Amoebiasin-2 is a cysteine protease inhibitor from Entamoeba. The site of interest is a patch of loops and strands with a short helical turn.

Target sequence: MKQFIFFALLCTSTYAAIHILTEKEDHATLHISFNDLIKIQLRTNPSTGYAWNIEYPTDTFSLSQDTIKAEPHPSGMVGFPSIREIQLKPLKVGTTTIKLGYSRPWEKGKEPLRSLTYSVVIR

The starting minibinder, 69 residues long: NKEEKIIEKFRKYLKKKGKKVDEKKLRKYAKLFLEKSGDPEETLEKLKHVVQQAGLPSIYESFFESLLQ

The predicted pose of the binder on its target:
């Protein structure tokens, strides 16, 4: 009897929310709980040589996904955009920052074409 | 030489990422990028960019050609 109540309470505590961040949330502050996930979804055109570079504290987040949907494009079409999807999982509570820059890694000293900053409060 | 050093660094990168690239194509594009830029580090970064961003090995060649433009 008591064991079933205990297991039921554990099951109800396993739901995790996924928080989506795009270019629209630049400079926003995101409040999440420790068991939640962050999913960053950004437009990219890697055939131009540009890519998103992400900076985050590795003691605060682990990278659980990093995918790009690079699809075949119609004949004669160049520069068809893709979506880069990066998923982060909190490792500890606190307040932290995630930064991204859209640049060509071989063009040293040049400013990124785009920059994004997210503030995250993990509880 | 510079070309062989680039290829060796890139092989270590691929092993770390669990990715494979056709060695014949790797050597072709490493040579072409190096001839165009003259910079081994820039060449290595372009090779890494294609593997990181293309998603599928079947489209690497079109990305390599795009970056040569």
């Amino acid at each position: 009897m008591k064991q079933f109540i205990f297991f039921a309470l554990l099951c109800t505590s396993t739901y995790a929310a996924i928080h989506i961040l795009t270019e629209k949330e630049d400079h926003a502050t995101l409040h999440i709980s420790f068991n939640d996930l962050i999913k960053i979804q950004l437009r990219t055109n890697p055939s131009t040589g540009y890519a998103w570079n992400i900076e985050y504290p590795t003691d605060t987040f682990s990278l659980s996904q990093d995918t790009i949907k690079a699809e075949p494009h119609p004949s004669g079409m160049v520069g068809f955009p893709s979506i880069r999807e990066i998923q982060l999982k909190p490792l500890k509570v606190g307040t932290t920052t995630i930064k991204l820059g859209y640049s060509r890694p071989w063009e040293k000293g040049k400013e990124p074409l785009r920059s994004l900053t997210y503030s995250v409060v993990i509880r | 030489n510079k070309e062989e050093k680039i290829i060796e660094k890139f092989r270590k990168y691929l092993k770390k990422k669990g990715k494979k690239v056709d060695e014949k194509k790797l050597r072709k594009y490493a040579k072409l990028f190096l001839e165009k830029s003259g910079d081994p580090e820039e060449t290595l970064e372009k090779l890494k960019h294609v593997v990181q961003q293309a998603g599928l090995p079947s489209i690497y060649e079109s990305f390599f050609e795009s970056l040569l433009q």

The site spans target Pro46 to Ala51, Ile68 to Ala70, Phe80, Ser82, Pro105, Trp106 and Lys108. All structures and outcomes here are computed, with binding judged by a score for the predicted interface and never by experiment. Each step mutates the template, the best design so far. Initially that is the starting binder, which has no reliable placement on the target.

## Step 1: Phe63 to Lys

Binder Phe63, in helix 4 and with no assignable contacts, becomes Lys. The variant is inferior by the score and is dropped. It remains unplaced, so a penalty for putting charge at a hydrophobic position is only a guess.

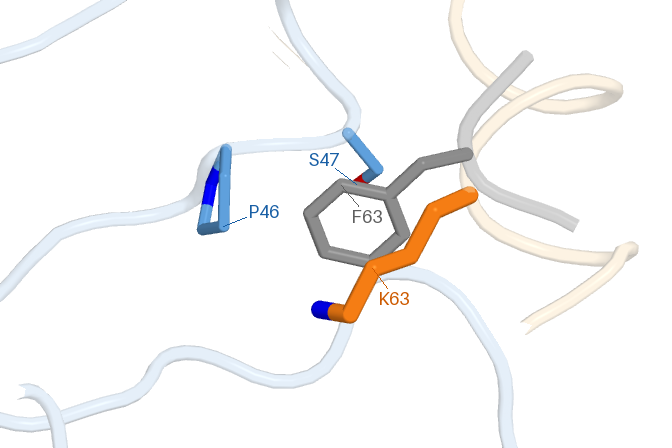
Phe63 to Lys, with the old side chain gray, the new one orange, and target Pro46 and Ser47 blue. Here and below, any dashes link polar atoms that lie close in one sampled model; the text goes by what most predictions agree on, which may be fewer bonds.

## Step 2: Phe63 to Tyr

The same binder Phe63 becomes Tyr, adding a hydroxyl to the ring. This too is inferior by the score, and no dependable pose emerges to explain why.

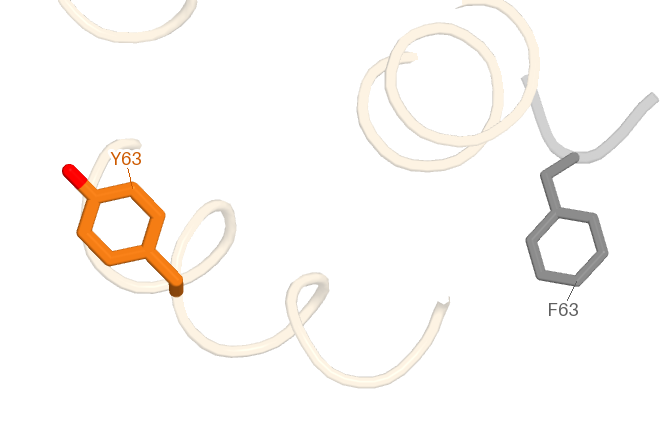
Phe63 to Tyr, with the old binder superposed on the new pose and no target residue near enough to draw.

## Step 3: Gly55 to Pro

In the binder loop between helices 3 and 4, flexible Gly55, with no known partner, becomes rigid Pro. By the score, the result is inferior. Its placement stays uncertain, leaving the cause open.

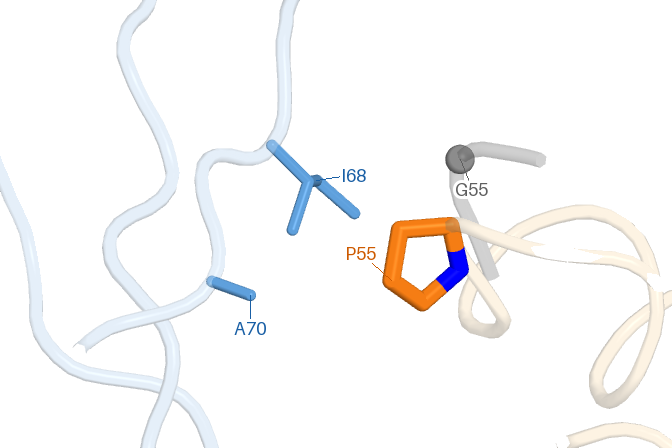
Gly55 to Pro, with target Ile68 and Ala70.

## Step 4: Positions 41, 45 and 46

Binder helix 3, its contacts undefined, takes Glu41 to Thr, Glu45 to Asp and Lys46 to Met. The combination is inferior by the score. It does not dock convincingly, and the three effects cannot be separated.

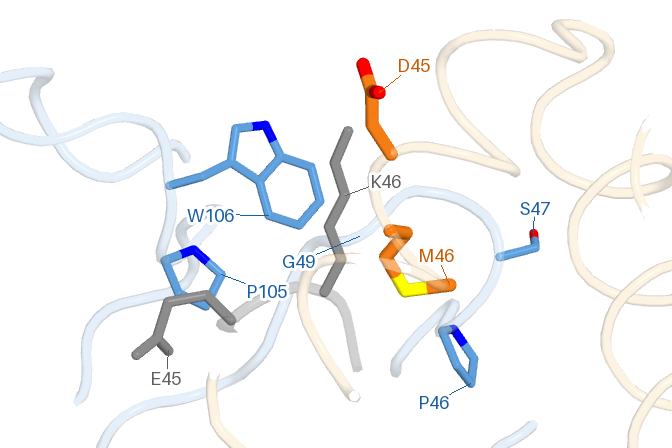
Lys46 to Met and Glu45 to Asp, with target Pro46, Ser47, Gly49, Pro105 and Trp106.

## Step 5: Positions 46, 53 and 67

The still unplaced binder receives Lys46 to Thr and Gln53 to Ile in helix 3, and Leu67 to Phe in helix 4. Together they prove inferior by the score. The added hydrophobic surface brings no clear binding mode.

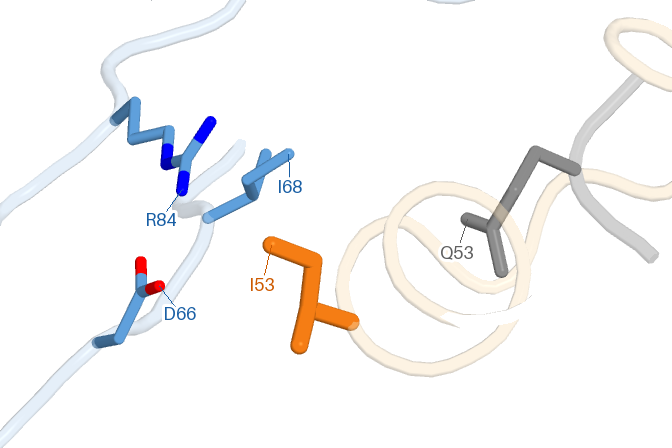
Gln53 to Ile, with target Asp66, Ile68 and Arg84 and the old binder superposed on the new pose.

## Step 6: Ala54 to Tyr

Binder Ala54, a loop residue without established contacts, grows into Tyr. The mutant comes out inferior by the score, with no trustworthy interface to interpret.

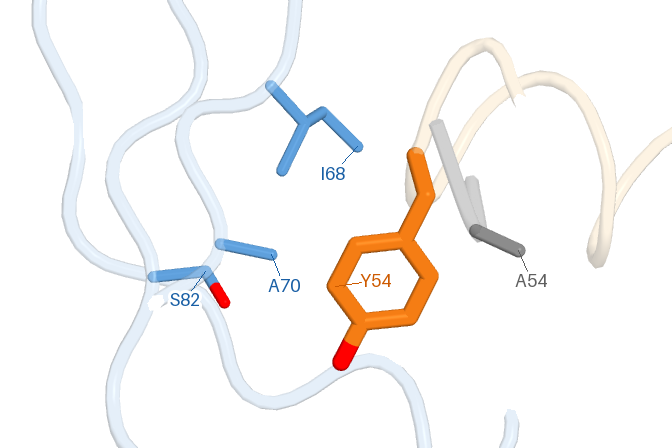
Ala54 to Tyr, with target Ile68, Ala70 and Ser82.

## Step 7: Leu67 to Val

Binder Leu67 in helix 4, also without a defined partner, shortens to Val. The design is inferior by the score, so the starting sequence remains the template. The pose is unresolved, though Val's lower helix propensity might contribute.

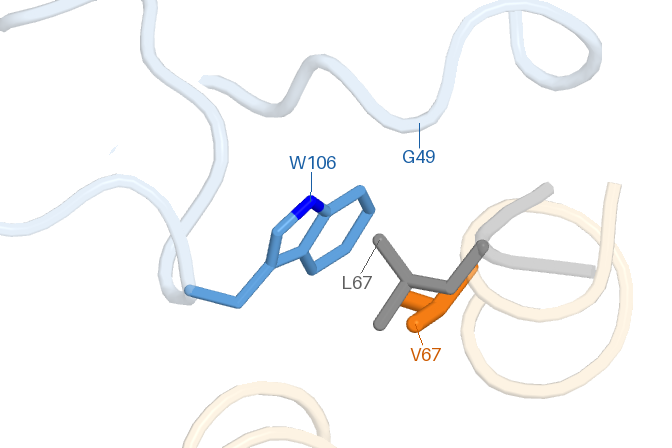
Leu67 to Val, with target Gly49 and Trp106 and the old binder superposed on the new pose.

## Step 8: His49 to Phe

Binder His49, in helix 3 and with no assignable contacts, becomes Phe. The variant is superior by the score and becomes the template.

The binder now has a well-defined pose, with Phe49 lying against target Pro46, Gly49, Tyr50, Ala51, Pro105 and Trp106. Prolines, aromatics and small residues make a largely nonpolar surface, which probably suits a phenyl ring better than a polar imidazole that must shed water.

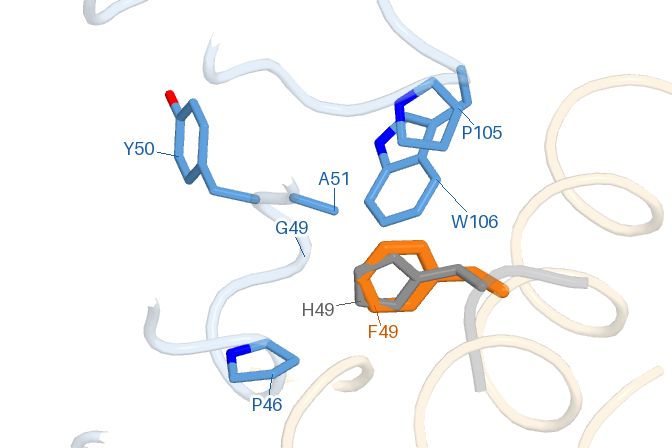
His49 to Phe, with target Pro46, Gly49, Tyr50, Ala51, Pro105 and Trp106.

## Step 9: Lys46 to Leu

Binder Lys46, which rests against target Trp106 from helix 3, becomes Leu. By the score this is far inferior, and the defined pose is lost. Lys can lay its methylenes along an indole while its charge meets the ring or solvent, and Leu may be unable to replace that arrangement.

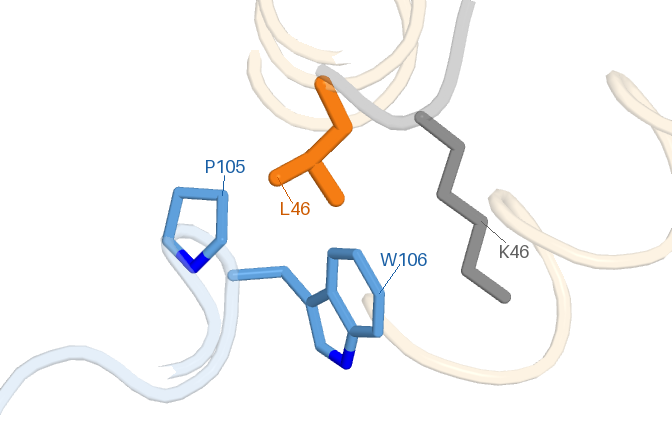
Lys46 to Leu, with target Pro105 and Trp106.

## Step 10: Positions 2, 25 and 45

The binder takes Lys2 to Asp in helix 1, Lys25 to Ile in helix 2 and Glu45 to Ala in helix 3. Only Glu45 has a consistent target contact, with Trp106. The trio is far inferior by the score, and the docking becomes uncertain. Losing that contact is a plausible cause, but the other mutations could disturb the binder's fold or charge.

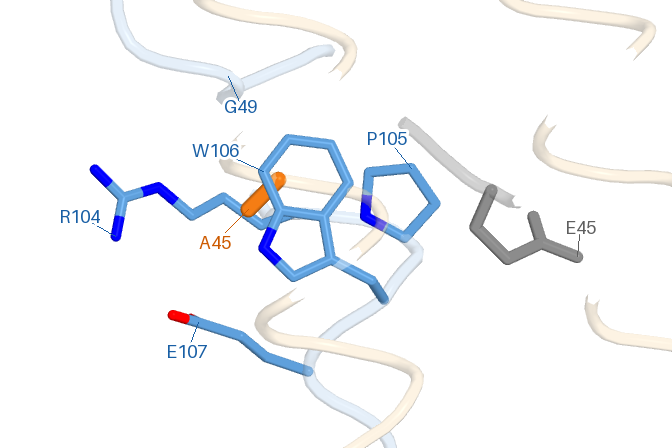
Glu45 to Ala, superposed on the template's pose, with target Arg104, Pro105, Trp106 and Glu107.

## Step 11: Lys46 to Ile

Binder Lys46, lying on target Trp106, changes to Ile. The mutant is far inferior by the score and cannot be placed reliably. As with Leu, hydrophobicity alone seems insufficient here.

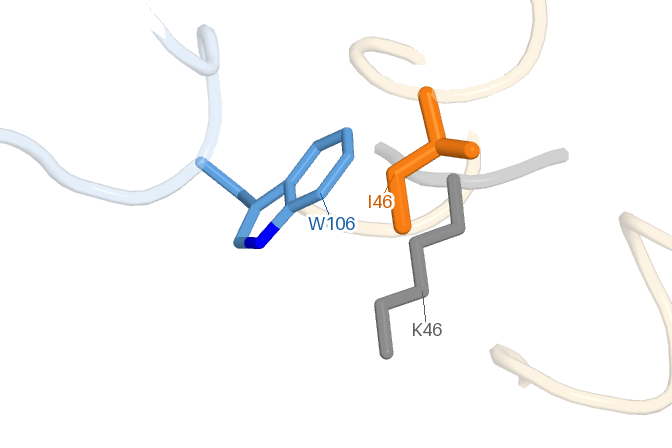
Lys46 to Ile, with target Trp106.

## Step 12: Gln53 to Trp

Binder Gln53, at the end of helix 3, touches target Pro46 and is replaced by Trp. This design is superior by the score and takes over as the template. The indole keeps target Pro46 and also reaches Ala51, Ile68 and Arg84, probably burying more surface beside binder Phe49.

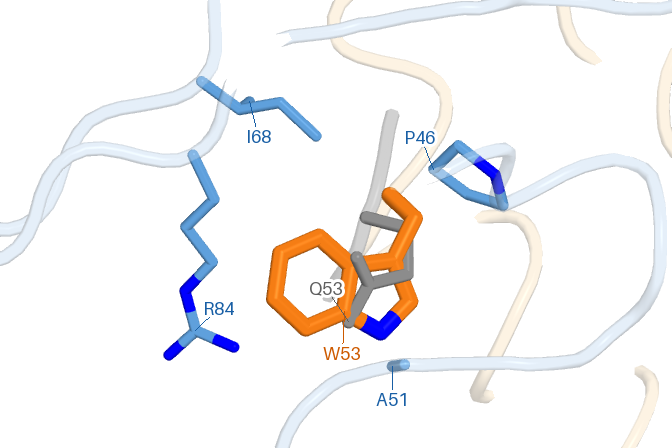
Gln53 to Trp, with target Pro46, Ala51, Ile68 and Arg84.

## Step 13: Ser66 to Gly

Binder Ser66 in helix 4, which sits against target Ser47, becomes Gly. The change is inferior by the score. Gly only grazes target Ser47, and may also loosen the helix.

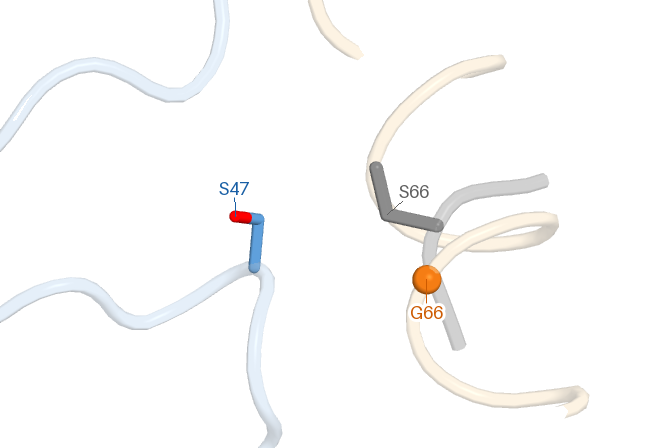
Ser66 to Gly, with target Ser47.

## Step 14: Glu42 to Ile

Binder Glu42, another helix 3 neighbour of target Trp106, becomes Ile. The outcome is far inferior by the score, with no dependable pose left. A long, flexible side chain with a polar tip may fit beside this indole better than a branched nonpolar one.

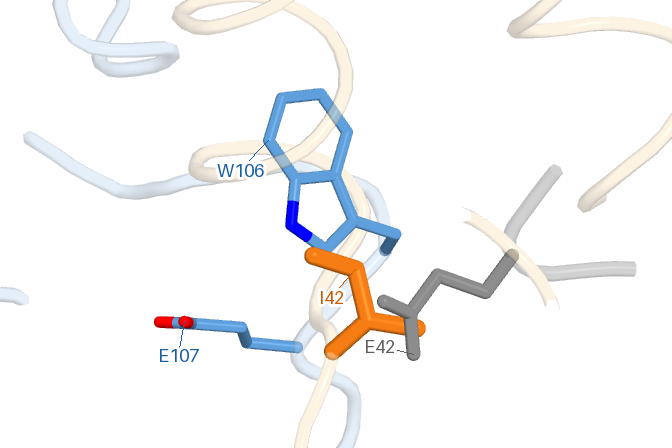
Glu42 to Ile, superposed on the template's pose, with target Trp106 and Glu107.

## Step 15: Positions 49, 53 and 66

This step combines binder Phe49 to His, Trp53 to Gln and Ser66 to Gly. In the template, the two aromatics cover the target from Trp106 across Pro46 to Ile68, while Ser66 meets target Ser47. The set is far inferior by the score.

His49 hydrogen bonds to the backbone of target Pro46 and keeps target Gly49 and Trp106, but loses Tyr50, Ala51 and Pro105. Gln53 gives up target Arg84, and Gly66 scarcely reaches target Ser47. The hydrogen bond apparently cannot repay the combined loss of packing.

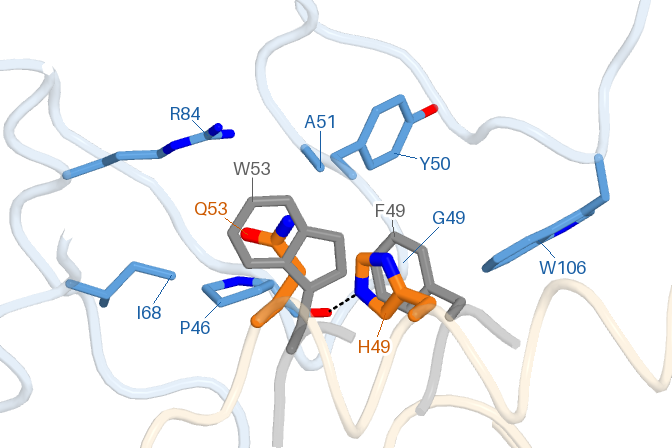
Phe49 to His and Trp53 to Gln, with target Pro46, Tyr50, Ala51, Ile68, Arg84 and Trp106.

## Step 16: Leu67 to His

Binder Leu67, reaching target Trp106 from helix 4, becomes His. The score marks this as inferior. His67 contacts target Thr48 instead and the binder shifts, so that its Leu56 meets target Ile68 and its Ser66 leaves target Ser47. Leu's nonpolar contact with the indole probably helps hold helix 4 in position.

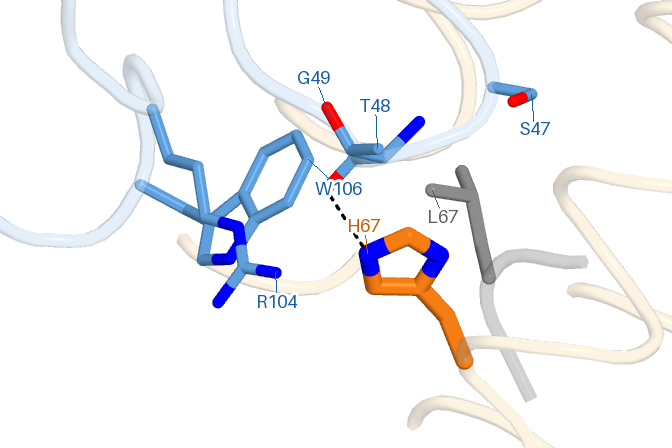
Leu67 to His, with target Ser47, Thr48, Gly49, Arg104 and Trp106.

## Step 17: Lys46 to Ala

Binder Lys46, in contact with target Trp106, is trimmed to Ala. The variant is far inferior by the score, and its position becomes indeterminate. Since Ala favors helices, the missing side chain is a likelier cause than a weakened helix.

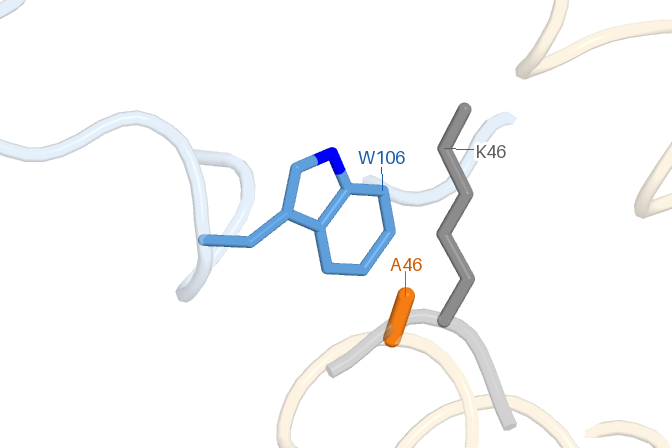
Lys46 to Ala, with target Trp106.

## Step 18: Positions 45, 46 and 49

Binder helix 3 takes Glu45 to Tyr, Lys46 to Glu and Phe49 to Gln. All three original residues touch target Trp106, and Phe49 also covers the adjoining patch. By the score the design is far inferior, and it has no settled pose. Reversing a charge and removing the phenyl ring could both hurt, but no mutation is isolated.

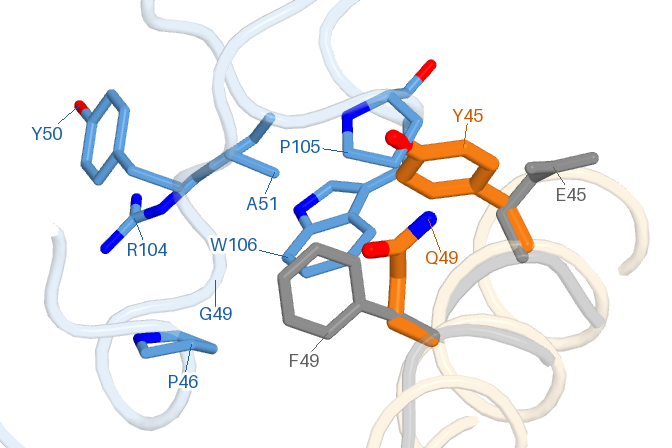
Phe49 to Gln and Glu45 to Tyr, superposed on the template's pose, with target Pro46, Tyr50, Pro105 and Trp106.

## Step 19: Positions 53, 55 and 63

The binder takes Trp53 to Asn, Gly55 to Pro and Phe63 to Leu. Beforehand, Trp53 touches target Pro46, Ala51, Ile68 and Arg84, Gly55 has no consistent partner, and Phe63 lies on target Pro46, Ser47 and Phe80. The combination is superior by the score and becomes the template.

Asn53 retains only target Pro46, Pro55 gains target Ile68, Lys69 and Ala70, and Leu63 keeps the partners Phe had. The new loop contact may offset the lost indole, though no single mutation can be credited. Gly55 to Pro alone is inferior in step 3, so any benefit from it presumably depends on the surrounding sequence.

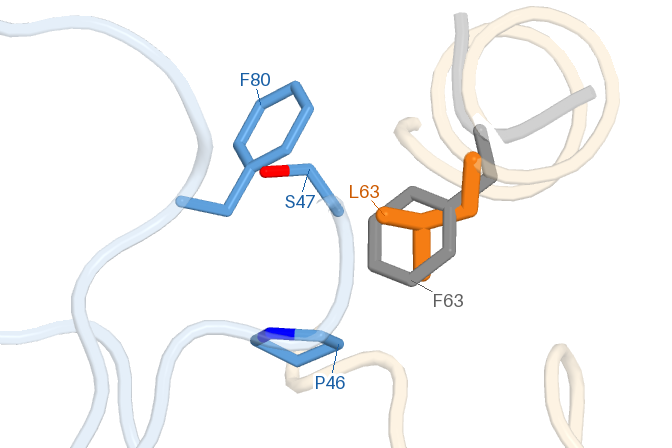
Phe63 to Leu, with target Pro46, Ser47 and Phe80.

## The best design and what the target wants

The step 19 design is the best overall, far superior to the start by the score and with a confidently predicted interface. Relative to the start, it carries His49 to Phe, Gln53 to Asn, Gly55 to Pro and Phe63 to Leu.

Final sequence: NKEEKIIEKFRKYLKKKGKKVDEKKLRKYAKLFLEKSGDPEETLEKLKFVVQNAPLPSIYESLFESLLQ

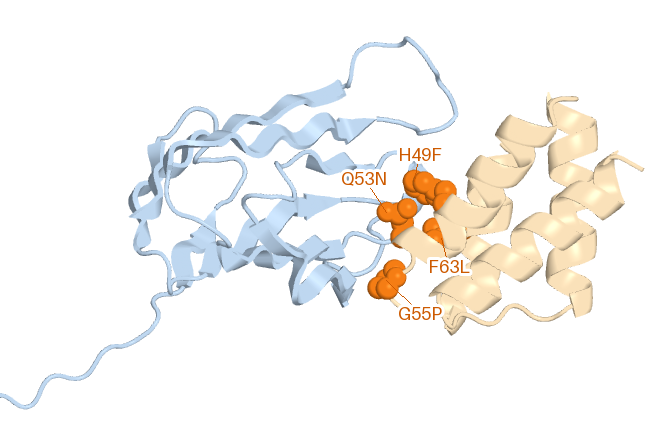
The final complex, with the target pale blue, the binder pale orange and side chains that differ from the start as orange spheres.

The predictions favor a nonpolar aromatic, Phe, at binder position 49, covering the patch between target Pro46 and Trp106. Around that tryptophan they favor the long, charged side chains of binder Glu42, Glu45 and Lys46, together with aliphatic Leu67. The evidence is strongest for Lys46, whereas Glu45 is only ever mutated in combination.

Along binder helix 4, the favored design puts Ile59 and Ser62 on target Phe80, a hydrophobic Leu63 on target Pro46, Ser47 and Phe80, and Ser66 on target Ser47. Reaching the target strand around Ile68 also appears useful, whether through binder Trp53 or through Pro55 accompanied by Asn53 and Leu63.

On the binder, the predictions disfavor polar replacements for Phe49, aliphatic ones for Lys46, Ile at 42, Gly at 66 and His at 67. Added hydrophobicity is expected to help binding at the centre of this site, while the charged side chains flanking target Trp106 are best kept.